The target is the VirK protein from Hymenobacter, or possibly one domain of it. The site is an exposed β-strand edge, together with the neighbouring sheet surface and several loops carrying basic residues.

Target sequence: MKKNIYLLAAGLTLSGISAFTTPAVDQGAEGSRIELLKLYQPPCTALTAQSVIKAKLAYRIADTVQAEYGFAVSIKFQSTRQGMTFSDGRVGEVTVKAKRDTLILSYPMAAIRHNALLKRPITCYFYLHRNTAPGRSTVIAKTGPVVFQECQ

The starting design, a 68-residue minibinder: GLEVFDEGDYRYYYKDVNVGKEEKDISLNISFYFEVPKDKELSEEELEELEERADEIAEEVSEEILSQ

This is the structural model for those sequences.
């Protein structure tokens, strides 16, 4: 019964097979979704402290989802702890106003100050948020993992 | 409690925790996720254990980060 609690740590192994080239068009249920349209790094890119992640994303918020405080898109990184992602600094989040749009999100790797938390190879996700109160939000959709490593 | 959203073939049980000091311009947002196949039913006890584990990890990380 407790055996599967740690599944989040295992999700990275499958993502590496399809990273950077997956067609992210998802017709899922009528719910909200977010997908990666373009990653501006070359394939098989290992990031350095001077790197900037740049991604083109498309999102859709289901018509039934209401948020008095709006929506946002963010980037989160896989941590060294099982089942945990994080964002560091006050960068890597973009407020969005429309219920569907495309956008560019940039994250400078220099914004990561807690490098001991960062799992390698560096893996990130893009999240769609519904803001529920000032300073509070919940996730309503996410992408699959994006893995940054040199080709083998 | 844990929030829930579905993506693909999985259900995600999710909790966010902010760690940092307001006056220090330090902000670390931690997102804790449990990924469970959609067709797997978790008991109420299993859901409580997930939340308890998330709280333990968030506290450990918070202490580690703030002790620097």
């Amino acid at each position: 019964m407790k055996k599967n609690i740690y599944l989040l740590a295992a999700g990275l192994t499958l993502s590496g097979i399809s990273a950077f080239t997956t067609p992210a068009v998802d017709q899922g249920a009528e719910g909200s979704r977010i997908e990666l349209l373009k990653l501006y790094q070359p394939p098989c890119t290992a990031l350095t402290a001077q790197s900037v992640i740049k991604a083109k994303l498309a999102y859709r918020i289901a018509d039934t989802v209401q948020a008095e405080y709006g929506f946002a898109v963010s980037i989160k990184f896989q941590s060294t702890r099982q089942g945990m992602t994080f964002s560091d600094g006050r960068v890597g989040e973009v407020t969005v106003k429309a219920k569907r749009d495309t956008l560019i999100l940039s994250y400078p790797m220099a914004a990561i100050r807690h490098n001991a938390l960062l799992k390698r190879p560096i893996t990130c996700y893009f999240y769609l948020h519904r803001n529920t109160a000032p300073g509070r939000s919940t996730v309503i959709a996410k992408t699959g993992p994006v893995v940054f490593q040199e080709c083998q | 409690g844990l929030e829930v959203f579905d993506e693909g073939d999985y259900r995600y049980y999710y909790k966010d925790v902010n760690v940092g000091k307001e006056e220090k311009d330090i902000s670390l947002n931690i997102s804790f996720y449990f990924e469970v196949p959609k067709d797997k039913e978790l008991s109420e006890e299993e859901l409580e254990e997930l939340e308890e584990r998330a709280d333990e990890i968030a506290e450990e990380v918070s202490e580690e980060i703030l002790s620097q």

All structures and outcomes here are model predictions, so experiments could show something different.

At the start, the binder's third strand pairs with the target's edge, with binder S27, N29, S31 and Y33 making backbone hydrogen bonds to target G89, S87, T85 and G83. The binder's first two strands reach target V139 and K142, and its helix runs past target R81 and L117. Each mutant is compared with the baseline, meaning the best design so far.

## Mutant 1: E3N/E60Q

E3N/E60Q ranks lower than the starting design. Binder E3, on strand 1, only grazes target T138, while E60 on the helix forms a salt bridge with target R81. Losing that charge pair could matter, but the edits come together and the mutant cannot be placed reliably.

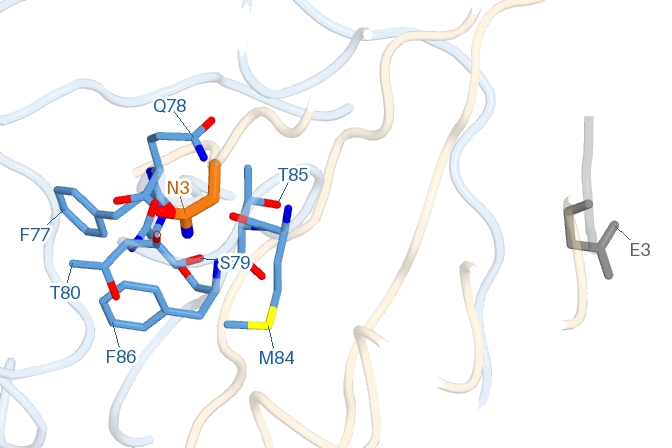
E3N, with the mutant laid onto the earlier pose and the old side chain in gray, the new one in orange and target residues, including Q78, M84 and F86, in blue. Dashes in these pictures mark polar contacts in a single prediction; a bond that most other predictions lack is treated as absent in the text.

## Mutant 2: L28K/F34L

L28K/F34L is predicted to be harmful. Binder L28 nestles against target F86, D88 and L117, whereas F34 has no lasting contact. A lysine in that partly hydrophobic patch is a plausible cost, though there is no trustworthy pose to check and F34L may contribute.

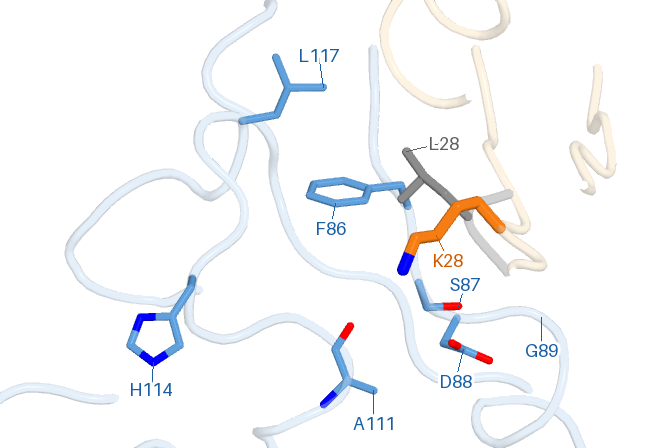
L28K with target F86, D88, H114 and L117.

## Mutant 3: N29Y/E35Y

N29Y/E35Y underperforms in silico. Besides pairing with the target's backbone, binder N29 hydrogen-bonds to target K76, while binder E35 has no regular partner. A bulky ring may fit poorly at position 29, but the mutant's placement is uncertain and neither edit is isolated.

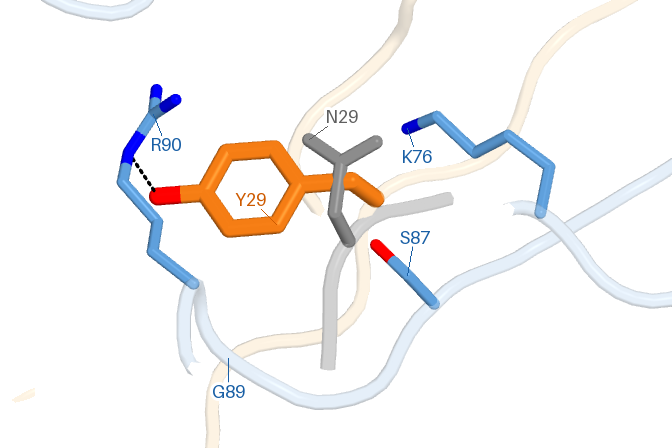
N29Y with target K76, S87, G89 and R90.

## Mutant 4: S31Q

S31Q ranks about level with the baseline and is not kept. The serine hydrogen-bonds to target K76 and pairs with the backbone of target T85. The glutamine pairs with target G83 in a different binding arrangement, so a similar rank need not mean a similar interface.

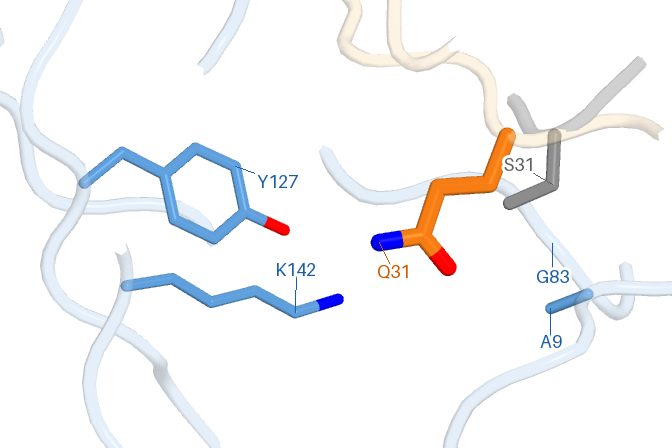
S31Q with target G83, Y127 and K142, the old binder laid onto the new pose.

## Mutant 5: G20Y

With G20Y, the modelled interface improves greatly. The glycine on binder strand 2 has no stable contact, and the tyrosine merely brushes target R90, which hardly explains the gain. However, the binder settles differently: its E7 and D25 form salt bridges with target K142 and R113, and its I26 meets target H114 as its I65 lets go.

The benefit may therefore be indirect, perhaps because tyrosine supports a β-strand better than flexible glycine does. G20Y is carried forward.

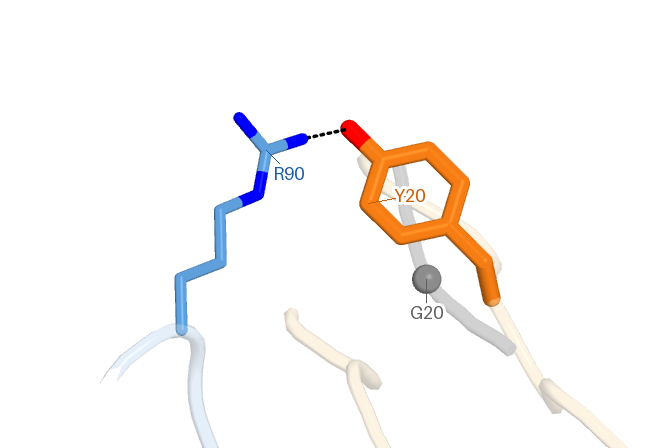
G20Y with target R90.

## Mutant 6: S31N

S31N is expected to reduce affinity relative to the G20Y baseline. The serine's bonds to target K76 and T85 give way to a backbone bond with target G83, and the binder docks differently. Asparagine's generally poor fit to β-strands may play a part.

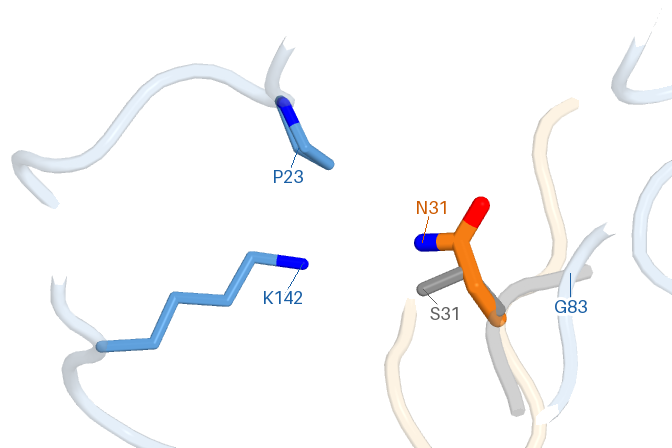
S31N with target P23, G83 and K142, the old binder laid onto the new pose.

## Mutant 7: Y12D

Y12D ranks lower. In this baseline, Y12 on binder strand 2 has no persistent target contact, and the aspartate only skims target Q27. The binder moves, losing its E7 and F5 contacts with target K142 while its E3 pairs with target R130. The tyrosine may help by supporting the binder's own sheet.

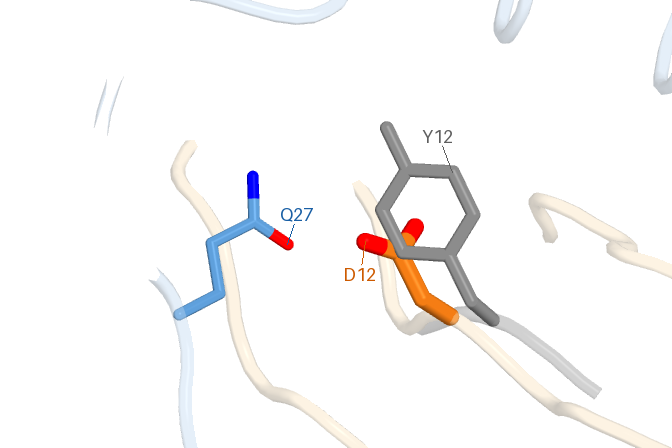
Y12D with target Q27, the old binder laid onto the new pose.

## Mutant 8: F5I/E35M

F5I/E35M is predicted to be harmless but brings no gain, so the baseline stays. Isoleucine keeps the phenylalanine's contacts with target V139 and I140 and trades target K142 for A141, suggesting that another hydrophobic side chain can serve here. Binder position 35 hardly reaches the target in either form.

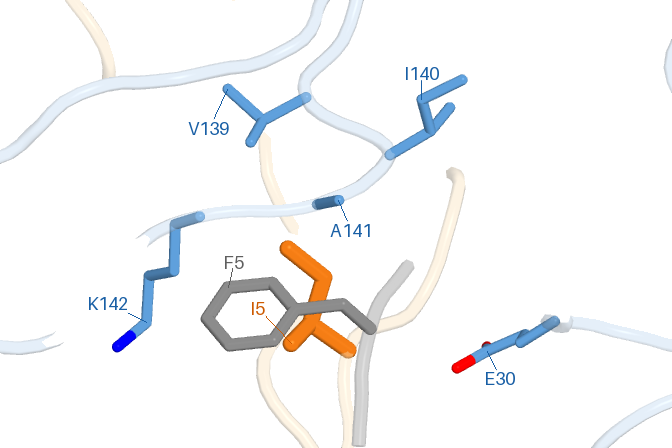
F5I with target V139, I140, A141 and K142, the old binder laid onto the new pose.

## Mutant 9: E60N

E60N leaves the ranking essentially unchanged and is not adopted. In this baseline, binder E60 rests against target M1 instead of bridging to R81, and the asparagine finds no partner. With no salt bridge at stake at this position, the charge seems dispensable.

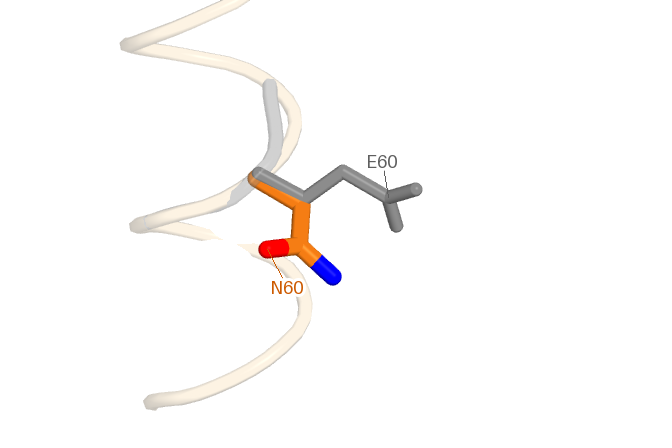
E60N, the old binder laid onto the new pose, with no target residue near enough to draw.

## Mutant 10: E7D

E7D outperforms the baseline in silico. The glutamate on binder strand 1 forms a salt bridge with target K142, whereas the shorter aspartate just grazes target Q27. Meanwhile the binder repositions, bringing its E3 against target A29, V139 and I140. That new packing may outweigh the lost charge pair. The baseline is now E7D/G20Y.

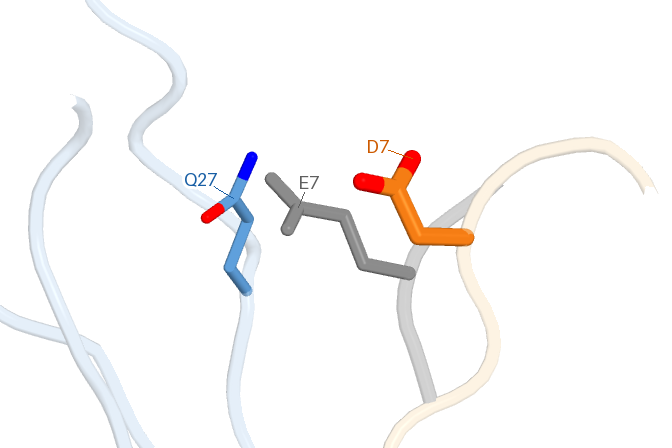
E7D with target Q27, the old binder laid onto the new pose.

## Mutant 11: S31Q

On this baseline, S31Q makes the modelled interface deteriorate. Glutamine keeps the backbone pairing with target T85, but it only leans on target K76, where serine makes a hydrogen bond, and it loses target Y127. Binder E3 also gives up its new packing. An edit that is neutral in one background can be costly in another.

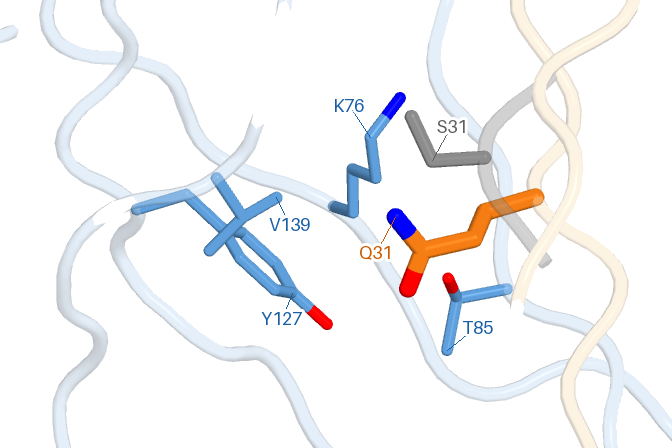
S31Q with target K76, T85, Y127 and V139, the old binder laid onto the new pose.

## Mutant 12: D25E

D25E is expected to reduce affinity sharply. Binder D25, early in strand 3, makes a salt bridge with target R113 and a backbone hydrogen bond to target H114. Glutamate keeps neither and barely reaches target R90. Since the charge is the same, the extra methylene probably spoils the geometry.

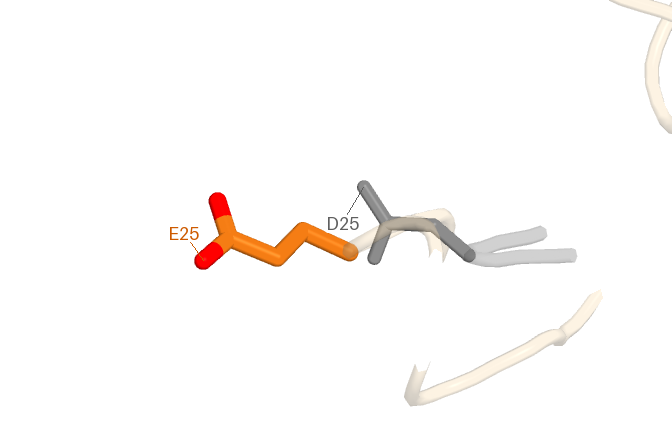
D25E, the old binder laid onto the new pose, with no target residue near enough to draw.

## Mutant 13: E64D

E64D ranks far lower. From the binder's helix, E64 forms a salt bridge with target R81, while aspartate holds no contact and the binder shifts. Here the shorter acid apparently cannot span the gap, so the preferred length depends on the position.

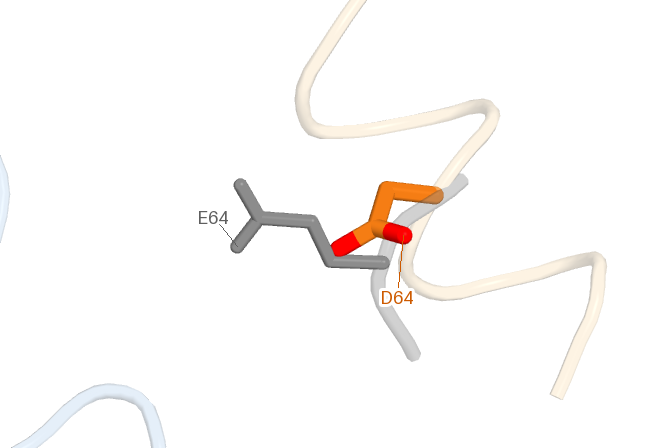
E64D, the old binder laid onto the new pose, with no target residue near enough to draw.

## Mutant 14: I30Q

I30Q is predicted to be very harmful. Binder I30, in the middle of the pairing strand, sits against target M84. Glutamine loses that contact and the binder adopts another pose. A polar amide is presumably a poor partner for the greasy methionine side chain.

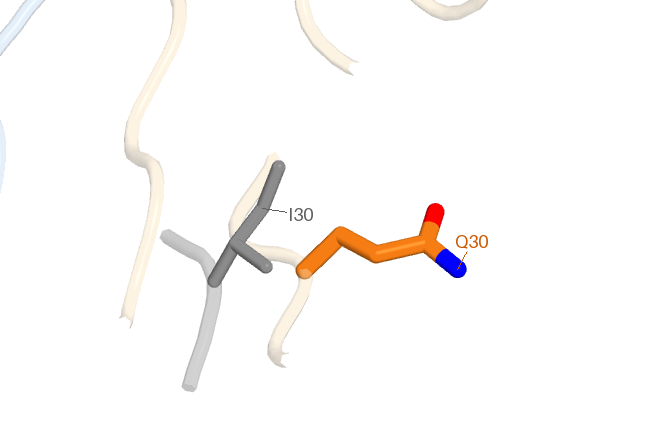
I30Q, the old binder laid onto the new pose, with no target residue near enough to draw.

## Mutant 15: E3D/Y33F

With E3D/Y33F, the modelled interface deteriorates badly. Binder E3 lies against target A29, T138, V139 and I140 and bridges to target R130, while aspartate retains only a faint touch on T138. At binder position 33, phenylalanine keeps the backbone bond to target G83 and contacts target Y127. The visible losses point toward E3D, but the missing tyrosine hydroxyl cannot be ruled out.

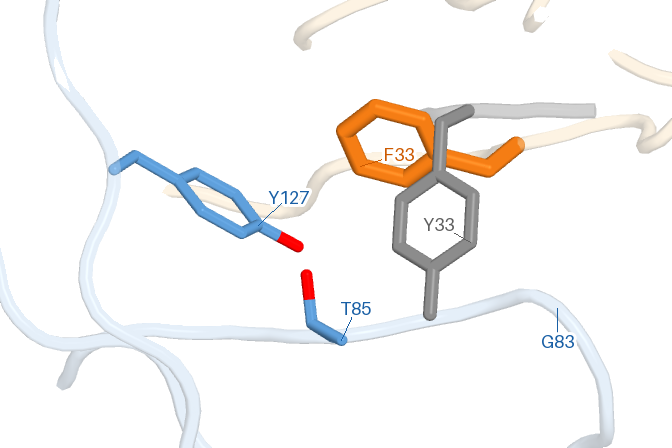
Y33F with target G83, T85 and Y127, the old binder laid onto the new pose.

## Mutant 16: I30L

I30L performs about the same in silico and is not carried forward. Leucine contacts target M84 just as isoleucine does. Taken with I30Q, this suggests that the position needs hydrophobic bulk and cares less about branching.

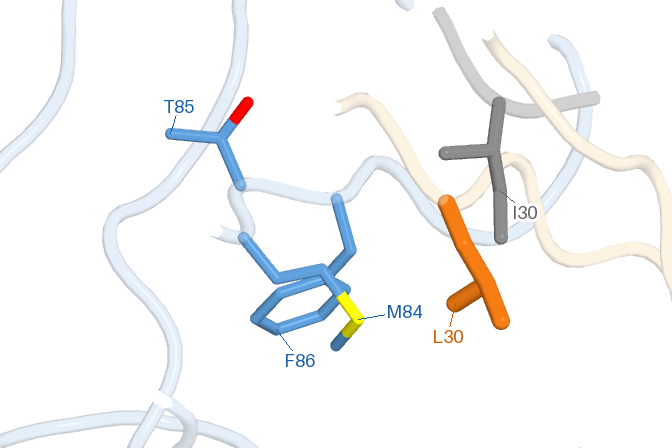
I30L with target M84, T85 and F86, the old binder laid onto the new pose.

## Mutant 17: F5E

F5E underperforms in silico. The binder's phenylalanine spreads across target G28, A29, V139, I140 and A141, and glutamate holds on to only I140 and A141. A charge likely suits this nonpolar patch poorly, consistent with isoleucine being tolerated in F5I/E35M.

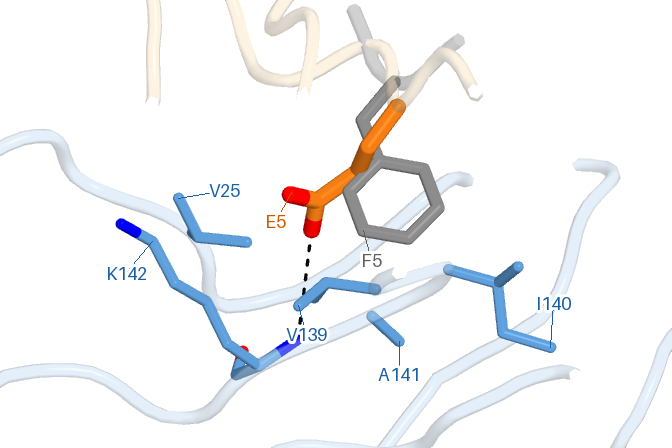
F5E with target V139, I140, A141 and K142, the old binder laid onto the new pose.

## Mutant 18: S31Q/F32I

S31Q/F32I is expected to enhance affinity, and both edits are kept. Binder Q31 again replaces serine's hydrogen bond to target K76 with packing and preserves the backbone pairing with target T85. Binder F32 rests on target M84, whereas isoleucine only brushes target G83 and M84. As the binder shifts, its V4, F5 and D6 pick up target P23, K142 and V25, and its E3 loses packing.

S31Q alone ranks lower on this same baseline, so F32I makes the difference when Q31 is present. Perhaps the smaller, β-branched residue lets the strand seat differently. F32I is not tested alone, so whether it needs Q31 remains open.

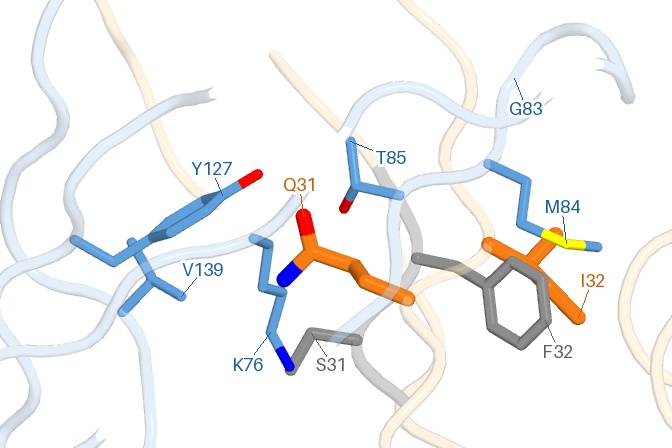
S31Q/F32I with target K76, G83, M84 and T85, the old binder laid onto the new pose.

## What the target wants

The best design overall is E7D/G20Y/S31Q/F32I, which ranks far higher than the start and has a confidently predicted interface.

Its sequence: GLEVFDDGDYRYYYKDVNVYKEEKDISLNIQIYFEVPKDKELSEEELEELEERADEIAEEVSEEILSQ

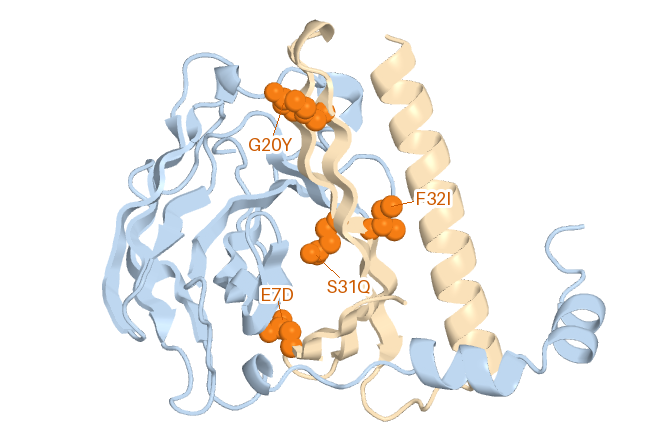
The whole final complex, with the target in pale blue, the binder in pale orange and side chains that differ from the start as orange spheres.

The predictions favor a binder that extends the target's sheet, pairing binder positions 27, 29, 31 and 33 with target G89, S87, T85 and G83. Hydrophobic side chains back this up: binder L28 against target F86 and L117, isoleucine or leucine at binder position 30 against target M84, and phenylalanine or probably isoleucine at binder position 5 against target V139 and I140.

Around that core, they favor acids of a particular length, above all binder D25 for target R113 and binder E64 for target R81. Aspartate is also preferred at binder position 7, which bridges to target K142 in the final model. Binder E60 pairs with target R81 there too, though it is replaceable in an earlier baseline. Tyrosines at binder positions 12 and 20 are favored, possibly for indirect reasons, and Q31 is favored only alongside I32.

The predictions argue against polar or charged residues on the hydrophobic patches, swapping aspartate and glutamate at binder positions 25 and 64, and placing aspartate at 12, glycine at 20 or asparagine at 31 in the binder's strands. Because the modelled pose moves with so many edits, each preference is worth rechecking when the background changes.